# Worked Example: A Nanobody Against an Antibiotic Biosynthesis Monooxygenase

The target is an antibiotic biosynthesis monooxygenase from Pseudomonadota; the sequence shown may be one domain of a longer protein. The structures and the binding outcomes below are all computed, and none has been measured in a laboratory.

Target sequence: MSEQTARMSFISRMTVKSEKEAEFIRLAKALTEKVHAHEPDTLIYQFYRLREPHRFAVVESFTSEQAEHEHQNTEHFKALAPGLVDCLDGPYVREYLDPLEP

The binder is a nanobody, a single antibody domain that meets its target mainly through three loops, CDR1, CDR2 and CDR3. Its residues are numbered sequentially along the chain.

Starting nanobody sequence: EVQLVESGGGLVEAGGSLRLSCVASGLIFKLYLMAWFRQVPGQEREFVSHIYSGSNYTYYADSVKGRFTISRDNAKNAMYLQMNELKPDDTAVYYCAAPSVFRGPSTDPEDYDFWGQGTQVTVSS

The predicted pose of the binder on its target:
């Protein structure tokens, strides 16, 4: 029987400055590559373009809340996240997701 | 280790002004939404204001809107609260706070993970 804590999953939506969209995509791809290569407790990490112009989302899922905390403490997150924030135009909005089945 | 340190509190007469500062260490400051809360002994912490990492996105509790101005200086790892037209009802311990990175805005203190020790503001009549 798995003793894993509750999965922590969410979607975050954001608007990117039109002149910084290419840089945002570059940094998002670089961060995603590092997350997939180095973070076994990060189960889902995927950026998406939304249908509205300059709107993006990221879907994230971690084995636990502690795993999300560790993701934020990685060297690649610390190196790449500031540039992503510089590209944003306005609030970053997170919505937590609970699975319909365990 | 994340540390948030408030300063700038004190005693002021009603109608006066104070400027609070919060200096952060142990975090990449620009990644965080920052907030001010206040607390009167025996009461729950009350939301005052928050500011996104982009300084043009601010929100205020109705009781302070128009009198208080939140700002931040990411180069100095600092957030500020300019409090004008102070009233006796503004007397409280003021706390700076931050949620985890990329968490959305909230007026609920339980959504904030990092807290300072507080600075006392006392407004005399």
């Amino acid at each position: 029987m798995s003793e894993q804590t509750a999965r922590m999953s969410f979607i975050s939506r954001m608007t990117v400055k039109s002149e910084k969209e290419a840089e945002f995509i570059r940094l998002a791809k670089a961060l995603t590559e590092k997350v997939h290569a180095h973070e076994p407790d990060t189960l889902i990490y995927q950026f998406y373009r939304l249908r509205e112009p300059h709107r993006f989302a990221v879907v994230e899922s971690f084995t636990s809340e502690q795993a999300e905390h560790e993701h934020q403490n990685t060297e690649h997150f610390k190196a790449l996240a500031p540039g992503l924030v510089d590209c944003l135009d306005g609030p970053y909005v997170r919505e937590y997701l609970d699975p319909l089945e365990p | 280790e994340v540390q948030l340190v408030e300063s700038g509190g004190g005693l002021v007469e009603a109608g006066g002004s104070l400027r609070l500062s919060c200096v952060a260490s142990g975090l990449i400051f620009k990644l965080y939404l920052m907030a001010w809360f206040r607390q009167v002994p025996g009461q729950e912490r009350e939301f005052v204001s928050h500011i996104y990492s982009g300084s043009n996105y601010t929100y205020y509790a109705d009781s302070v809107k128009g009198r208080f101005t939140i700002s931040r200086d990411n180069a100095k790892n600092a957030m500020y609260l300019q409090m004008n037209e102070l009233k006796p009802d503004d007397t409280a311990v003021y706390y700076c706070a931050a949620p985890s990175v990329f968490r959305g805005p909230s007026t609920d203190p339980e959504d904030y993970d990092f807290w300072g020790q507080g600075t006392q503001v006392t407004v005399s009549s």

The site poses a mixed chemical problem. A greasy patch on the target, formed by Phe77, Ala81, Pro82 and Val85, lies close to the acidic residues Asp86 and Asp89. Nearby are a loop containing Gly90 and Pro91, a strand containing Tyr92 and Arg94, and the polar helix residue Gln72. A binder has to cover the grease, answer the charges and satisfy the exposed backbone. In the starting model, CDR1 of the nanobody places Ile28, Lys30 and Leu31 around Pro82, CDR2 sets Tyr52 and Tyr57 against Pro91, and CDR3 buries Phe102 between Phe77, Val85 and Tyr92. This starting design is the first reference, and each mutant is compared with the best design so far.

1. The first mutant carries p.Pro105Phe in CDR3. In the reference, the nanobody's Pro105 makes only slight contact with the target's Tyr92, and the edit puts a large aromatic ring in its place. p.Pro105Phe is evaluated for its effect on predicted binding to the target, and the call is neutral. The reference stays. Phe105 makes no lasting contact with the target in the model, so the added ring probably has little to act on.

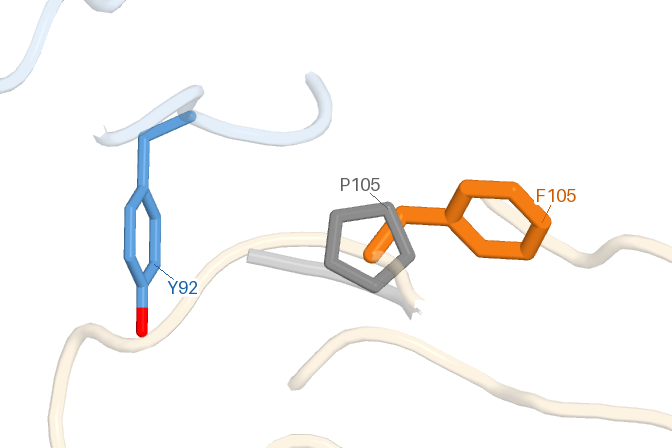
Close-up of p.Pro105Phe with the target's Tyr92; the old side chain is gray, the new one orange and the target's residues blue. Dashes in these pictures mark polar contacts in a single prediction; only those that persist from model to model count as bonds in the text.

2. The second mutant combines p.Ile28Gln in CDR1 with p.Tyr52Arg in CDR2. Ile28 rests on the target's Lys78 and Pro82. Tyr52 lies against Pro91, and its side chain hydrogen-bonds to the backbone of Tyr92. Under this pair of edits, the interface with the target is predicted to become much weaker, and the reference is kept. The model gives no reliable placement for either new side chain. Both edits replace a largely nonpolar surface with a polar or charged one, which may suit Pro82 and Pro91 poorly, but the two effects cannot be separated.

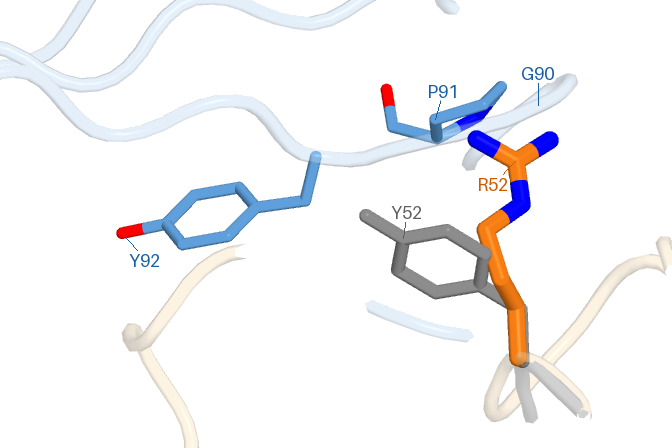
Close-up of p.Tyr52Arg, laid onto the earlier design's pose, with the target's Gly90, Pro91 and Tyr92.

3. The third mutant carries p.Lys30Leu in CDR1. The nanobody's Lys30 lies along the target's Pro82 and forms a salt bridge with Asp86, a contact between opposite charges. Leucine keeps a nonpolar side chain but has no charge. For the p.Lys30Leu variant, predicted affinity for the target relative to the reference falls, so the edit is not carried forward. Where Leu30 would sit is uncertain. The likely reason is that leucine cannot pair with the negative charge of Asp86.

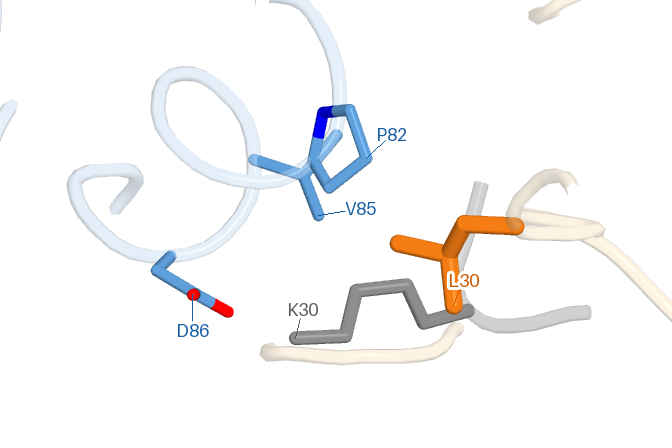
Close-up of p.Lys30Leu, laid onto the earlier design's pose, with the target's Pro82, Val85 and Asp86.

4. The fourth mutant carries p.Leu31Trp, also in CDR1. Leu31 of the nanobody nestles among Ala81, Pro82 and Val85 of the target. Tryptophan is also largely nonpolar, but much bulkier. Following p.Leu31Trp, predicted binding to the target is strongly reduced, and the reference does not change. The model cannot place Trp31 with confidence, so its contacts are unknown. One plausible inference is that the space that holds leucine is too small for a double-ring side chain.

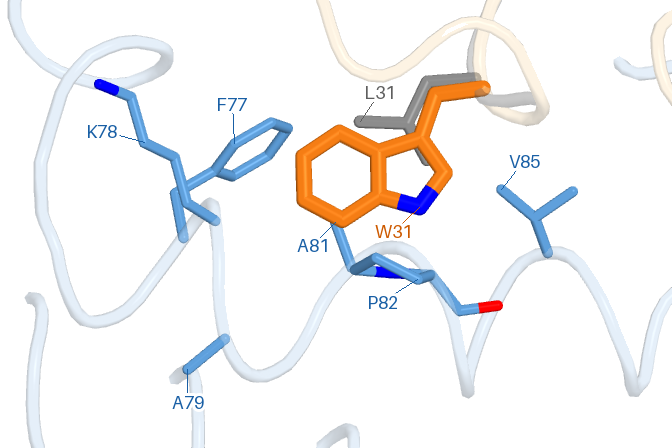
Close-up of p.Leu31Trp, laid onto the earlier design's pose, with the target's Phe77, Lys78, Ala79, Ala81, Pro82 and Val85.

5. The fifth mutant tries a smaller aromatic residue at the same position, p.Leu31Phe. The residue being replaced is again the leucine that touches the target's Ala81, Pro82 and Val85. The short version for p.Leu31Phe: likely much worse binding, by prediction. The reference keeps its leucine. No dependable position emerges for Phe31. As phenylalanine is nonpolar too, greasiness alone does not seem to be enough here; the size and flat shape of the ring may be the difficulty.

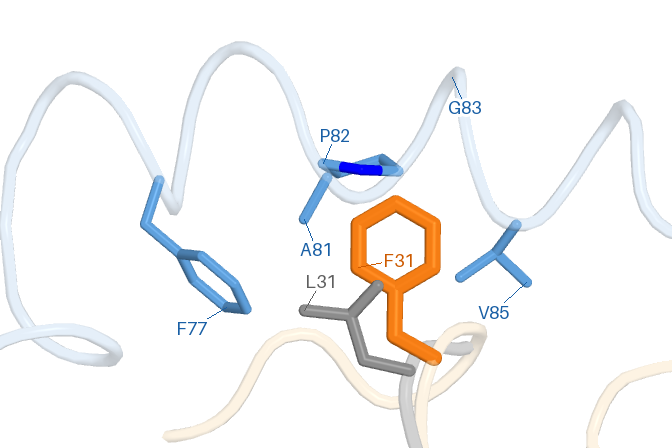
Close-up of p.Leu31Phe, laid onto the earlier design's pose, with the target's Phe77, Ala81, Pro82, Gly83 and Val85.

6. The sixth mutant pairs p.Leu31Trp with p.Tyr52Val. Leu31 has the contacts already described, while Tyr52 in CDR2 covers the target's Pro91 and hydrogen-bonds through its side chain to the backbone of Tyr92. Valine is nonpolar but smaller, and has no hydroxyl group. The double mutant p.Leu31Trp with p.Tyr52Val is evaluated for its effect on predicted binding, and the call is strongly unfavorable. The reference remains in place. Neither new side chain is placed reliably. Since p.Leu31Trp gives a large predicted loss by itself, this result says little about valine at position 52.

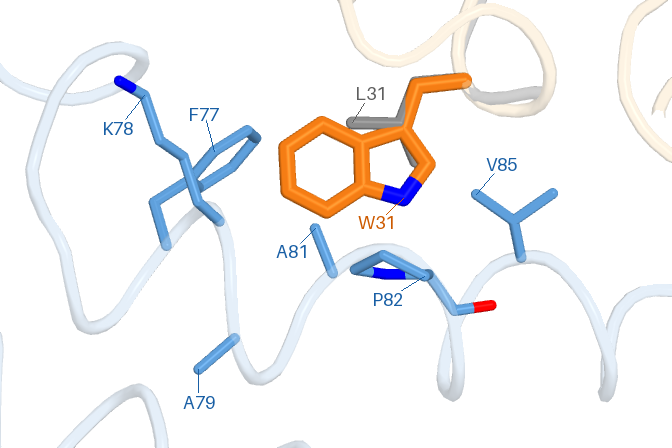
Close-up of p.Leu31Trp, laid onto the earlier design's pose, with the target's Phe77, Lys78, Ala79, Ala81, Pro82 and Val85.

7. The seventh mutant carries p.Tyr57Phe in CDR2. The nanobody's Tyr57 lies against Gly90 and Pro91 of the target. The edit removes one hydroxyl group and leaves the aromatic ring. Under p.Tyr57Phe, the interface with the target is predicted to become neither stronger nor weaker, and the reference is retained. Phe57 touches the same two target residues, Gly90 and Pro91. This suggests that the ring supplies the contact in this pose and that the hydroxyl adds little.

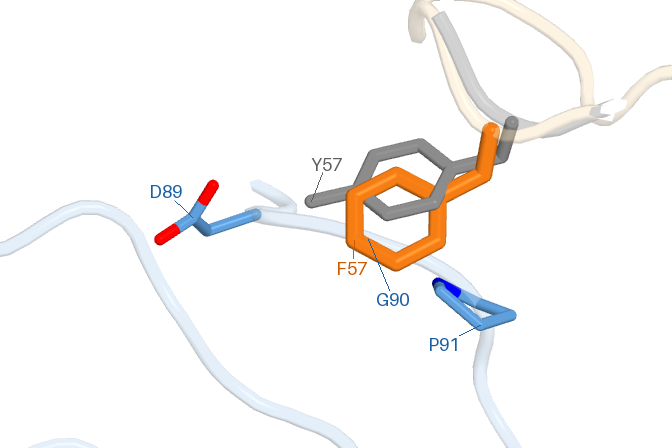
Close-up of p.Tyr57Phe with the target's Asp89, Gly90 and Pro91.

8. The eighth mutant combines two neighboring CDR3 edits, p.Pro99Ile and p.Ser100Arg. Pro99 has no lasting contact with the target, and Ser100 only grazes Gln72. For the p.Pro99Ile, p.Ser100Arg variant, predicted affinity for the target relative to the reference rises by a large margin, and this double mutant becomes the new reference. Arg100 now lies against Gln72 and hydrogen-bonds to its side chain and backbone, and also to Asn73. Ile99 still has no lasting contact. Elsewhere, Tyr57 gains contact with Asp89, while Leu31 loses Val85. The long, polar arginine probably suits this polar part of the target, but the edits were not tested apart, so Ile99 may contribute indirectly.

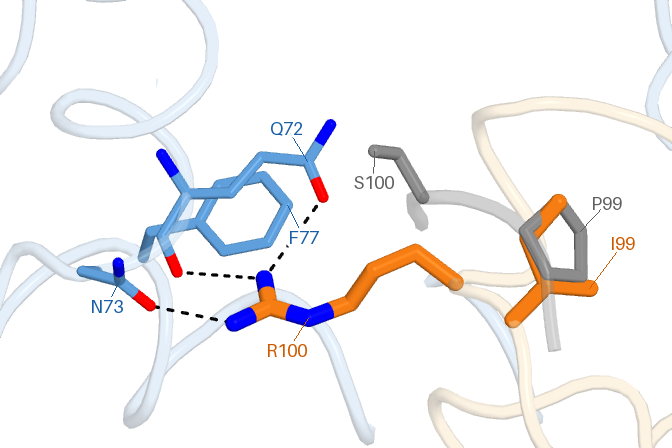
Close-up of p.Ser100Arg and p.Pro99Ile with the target's Gln72, Asn73 and Phe77.

9. The ninth mutant carries p.Phe102Leu in CDR3. In the new reference, Phe102 is surrounded by the target's Phe77, Ala81, Val85 and Tyr92, and its backbone hydrogen-bonds to Arg94. Following p.Phe102Leu, predicted binding to the target is reduced, so Phe102 stays in the reference. Leu102 keeps the backbone bond and touches Phe77, Val85 and Tyr92, but not Ala81. The nanobody's Val101 gains contact with Val85. Leucine is nonpolar but lacks an aromatic ring, and probably fills this greasy site less completely.

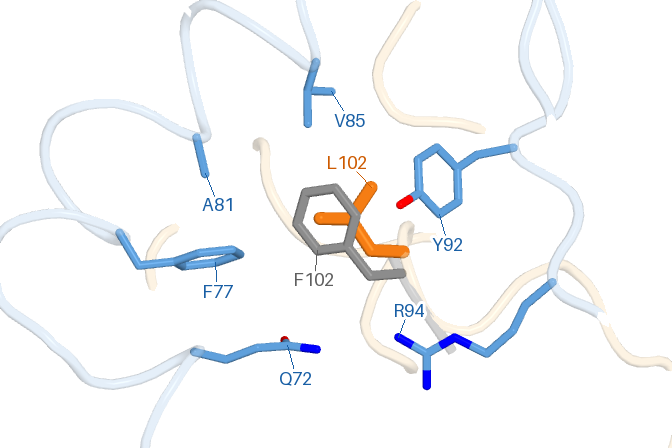
Close-up of p.Phe102Leu with the target's Gln72, Phe77, Ala81, Val85, Tyr92 and Arg94.

10. The tenth mutant carries p.Arg103Ala, next along CDR3. In the reference, the nanobody's Arg103 sits near the target's Arg94, placing two positive charges close together. Alanine removes the charge and most of the side chain. The short version for p.Arg103Ala: likely no change in predicted binding. The reference is unchanged. Ala103 makes only a glancing contact with Arg94. Relief from the like charges may be offset by the loss of side chain, or neither may matter much; the contacts do not decide.

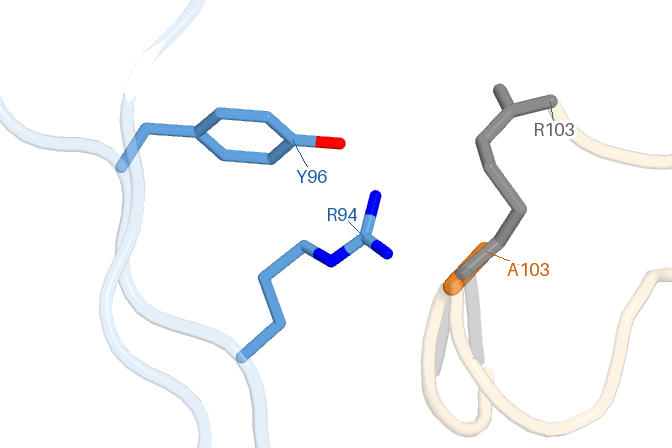
Close-up of p.Arg103Ala with the target's Arg94 and Tyr96.

11. The eleventh mutant joins p.Leu31Ile in CDR1 to p.Phe102Tyr in CDR3. Leu31 now touches the target's Ala81 and Pro82, and Phe102 has the greasy surroundings and backbone bond described above. The double mutant p.Leu31Ile with p.Phe102Tyr is evaluated for its effect on predicted binding, and the call is strongly unfavorable. Neither edit is kept. Ile31 retains Pro82 but loses Ala81. Tyr102 keeps all of phenylalanine's contacts, and its side chain adds a hydrogen bond to the backbone of Ala81. These contacts do not account for so large a loss, and the edits cannot be judged separately.

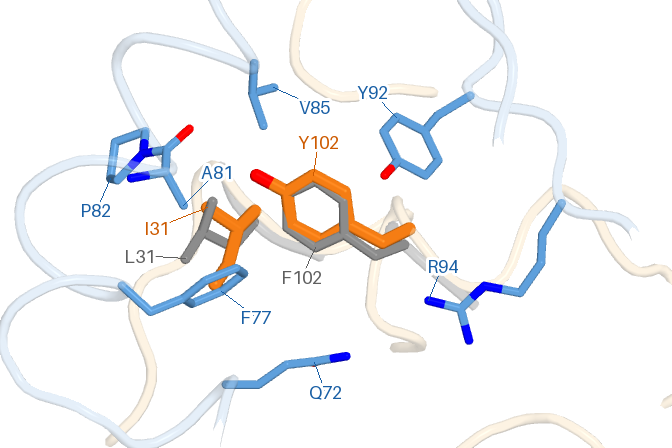
Close-up of p.Phe102Tyr and p.Leu31Ile with the target's Gln72, Phe77, Ala81, Pro82, Val85, Tyr92 and Arg94.

12. The twelfth mutant carries p.Leu31Arg, replacing the CDR1 leucine that touches the target's Ala81 and Pro82 with a long, positively charged residue. Under p.Leu31Arg, the interface with the target is predicted to become much weaker, and Leu31 remains in the reference. The model offers no trustworthy location for Arg31. A charged side chain is probably a poor match for the nonpolar surfaces of Ala81 and Pro82.

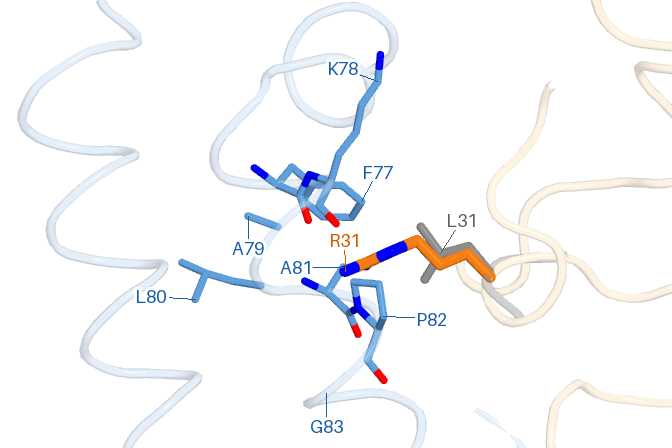
Close-up of p.Leu31Arg, laid onto the earlier design's pose, with the target's Phe77, Lys78, Ala79, Leu80, Ala81, Pro82 and Gly83.

13. The thirteenth mutant combines p.Tyr57Arg in CDR2 with p.Phe102Tyr in CDR3. In the reference, Tyr57 hydrogen-bonds to the target's Asp89 and also touches Gly90 and Pro91, while Phe102 occupies its greasy site. For the p.Tyr57Arg, p.Phe102Tyr variant, predicted affinity for the target relative to the reference falls sharply. The reference stands. Arg57 forms a salt bridge with Asp89 and touches Gly90, and the nanobody's Ser55 gains contact with Asp89. Tyr102 touches Tyr92 and Arg94 and keeps the backbone bond to Arg94, but loses Phe77, Ala81 and Val85. That lost nonpolar contact may outweigh the new charge pair, though the edits came together.

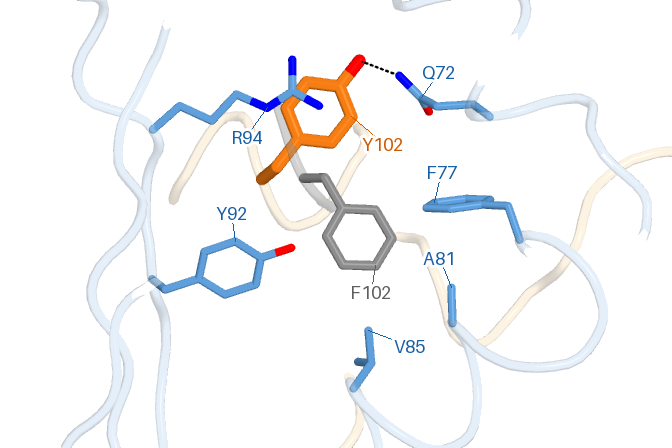
Close-up of p.Phe102Tyr with the target's Gln72, Phe77, Ala81, Val85, Tyr92 and Arg94.

14. The fourteenth mutant keeps p.Tyr57Arg but pairs it with p.Phe102Thr, a small polar replacement. The starting contacts are the same: Tyr57 with Asp89, Gly90 and Pro91, and Phe102 with Phe77, Ala81, Val85, Tyr92 and the backbone bond to Arg94. Following p.Tyr57Arg with p.Phe102Thr, predicted binding to the target is unaltered, and the reference is not replaced. Arg57 again pairs with Asp89 and touches Gly90, with Ser55 also reaching Asp89. Thr102 hydrogen-bonds to Gln72, touches Tyr92 and keeps the backbone bond. Gains in polar contact may balance the lost greasy ones, but the pair hides each edit's share.

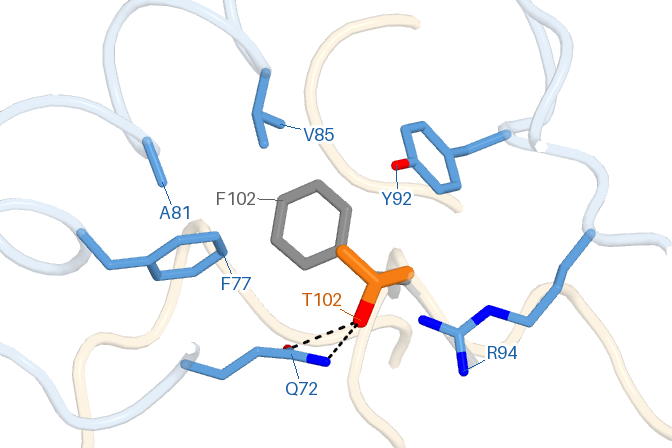
Close-up of p.Phe102Thr with the target's Gln72, Phe77, Ala81, Val85, Tyr92 and Arg94.

15. The fifteenth mutant carries p.Tyr57Lys alone. The tyrosine it replaces hydrogen-bonds to the target's Asp89 and touches Gly90 and Pro91. The short version for p.Tyr57Lys: likely better binding, by prediction. This mutant becomes the new reference. Lys57 forms a salt bridge with Asp89 and still touches Gly90, though not Pro91. Nearby in CDR2, the backbone of Gly54 hydrogen-bonds to the target's Lys17, and Ser55 gains contact with Asp89. The likely reason is the pairing of a positive side chain with the negative charge of Asp89.

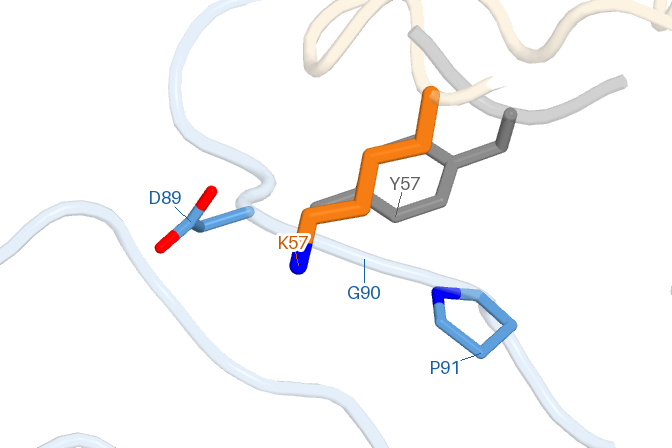
Close-up of p.Tyr57Lys with the target's Asp89, Gly90 and Pro91.

16. The sixteenth mutant carries p.Gly104Met in CDR3. The nanobody's Gly104 has only a marginal contact with the target's Tyr92, and methionine adds a long, flexible nonpolar side chain. p.Gly104Met is evaluated for its effect on predicted binding to the target, and the call is unfavorable. The reference keeps its glycine. Met104 does touch Arg94 and Tyr96, Ser55 gains Gly90, and the Arg100 side chain gains a bond to the backbone of Gln72. However, Tyr52 loses Gly90, Gly54 loses its bond to Lys17, and Pro105 loses Pro91. The bulk of methionine may disturb contacts elsewhere that are worth more than those it adds.

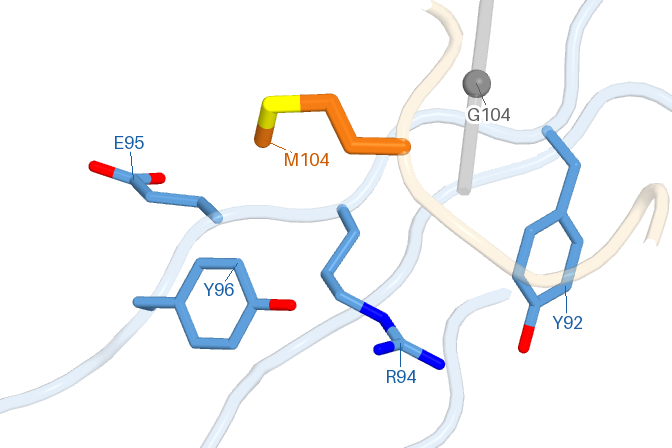
Close-up of p.Gly104Met with the target's Tyr92, Arg94, Glu95 and Tyr96.

The overall best is therefore the fifteenth mutant, which carries p.Pro99Ile, p.Ser100Arg and p.Tyr57Lys. It is predicted to bind far better than the starting design, and its modelled interface deserves moderate confidence.

Final nanobody sequence: EVQLVESGGGLVEAGGSLRLSCVASGLIFKLYLMAWFRQVPGQEREFVSHIYSGSNKTYYADSVKGRFTISRDNAKNAMYLQMNELKPDDTAVYYCAAIRVFRGPSTDPEDYDFWGQGTQVTVSS

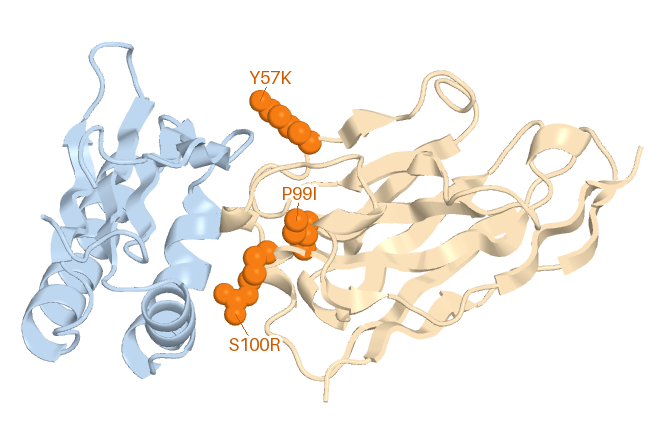
The whole final complex, with the target in pale blue, the binder in pale orange and the side chains that differ from the start as orange spheres.

What this target wants from a binder, as far as the predictions go, is grease in the center and positive charge beside the acidic residues. At nanobody position 31, they favor leucine against Ala81 and Pro82: tryptophan, phenylalanine and arginine each fare far worse alone, while isoleucine was tried only alongside another edit. At position 102, they favor phenylalanine among Phe77, Ala81, Val85 and Tyr92. Leucine is worse there, and tyrosine appears only in pairs that do far worse. Threonine holds level beside Arg57, so its own effect is open.

Near the acids, the predictions favor lysine at position 30, facing Asp86, and lysine at position 57, facing Asp89. Arginine at 57 also reaches Asp89, but was never tested alone. At position 100, arginine suits the polar Gln72, though its credit is shared with Ile99. Tyr52, against Gly90 and Pro91, and Ile28, against Lys78, are sensibly kept, but their replacements were tested only in combination.

The predictions advise against bulk or charge at position 31, loss of charge at position 30 and a long side chain at position 104. Arg103 looks replaceable by alanine, and Pro105 tolerated phenylalanine in the starting design, before the later edits brought it against Pro91.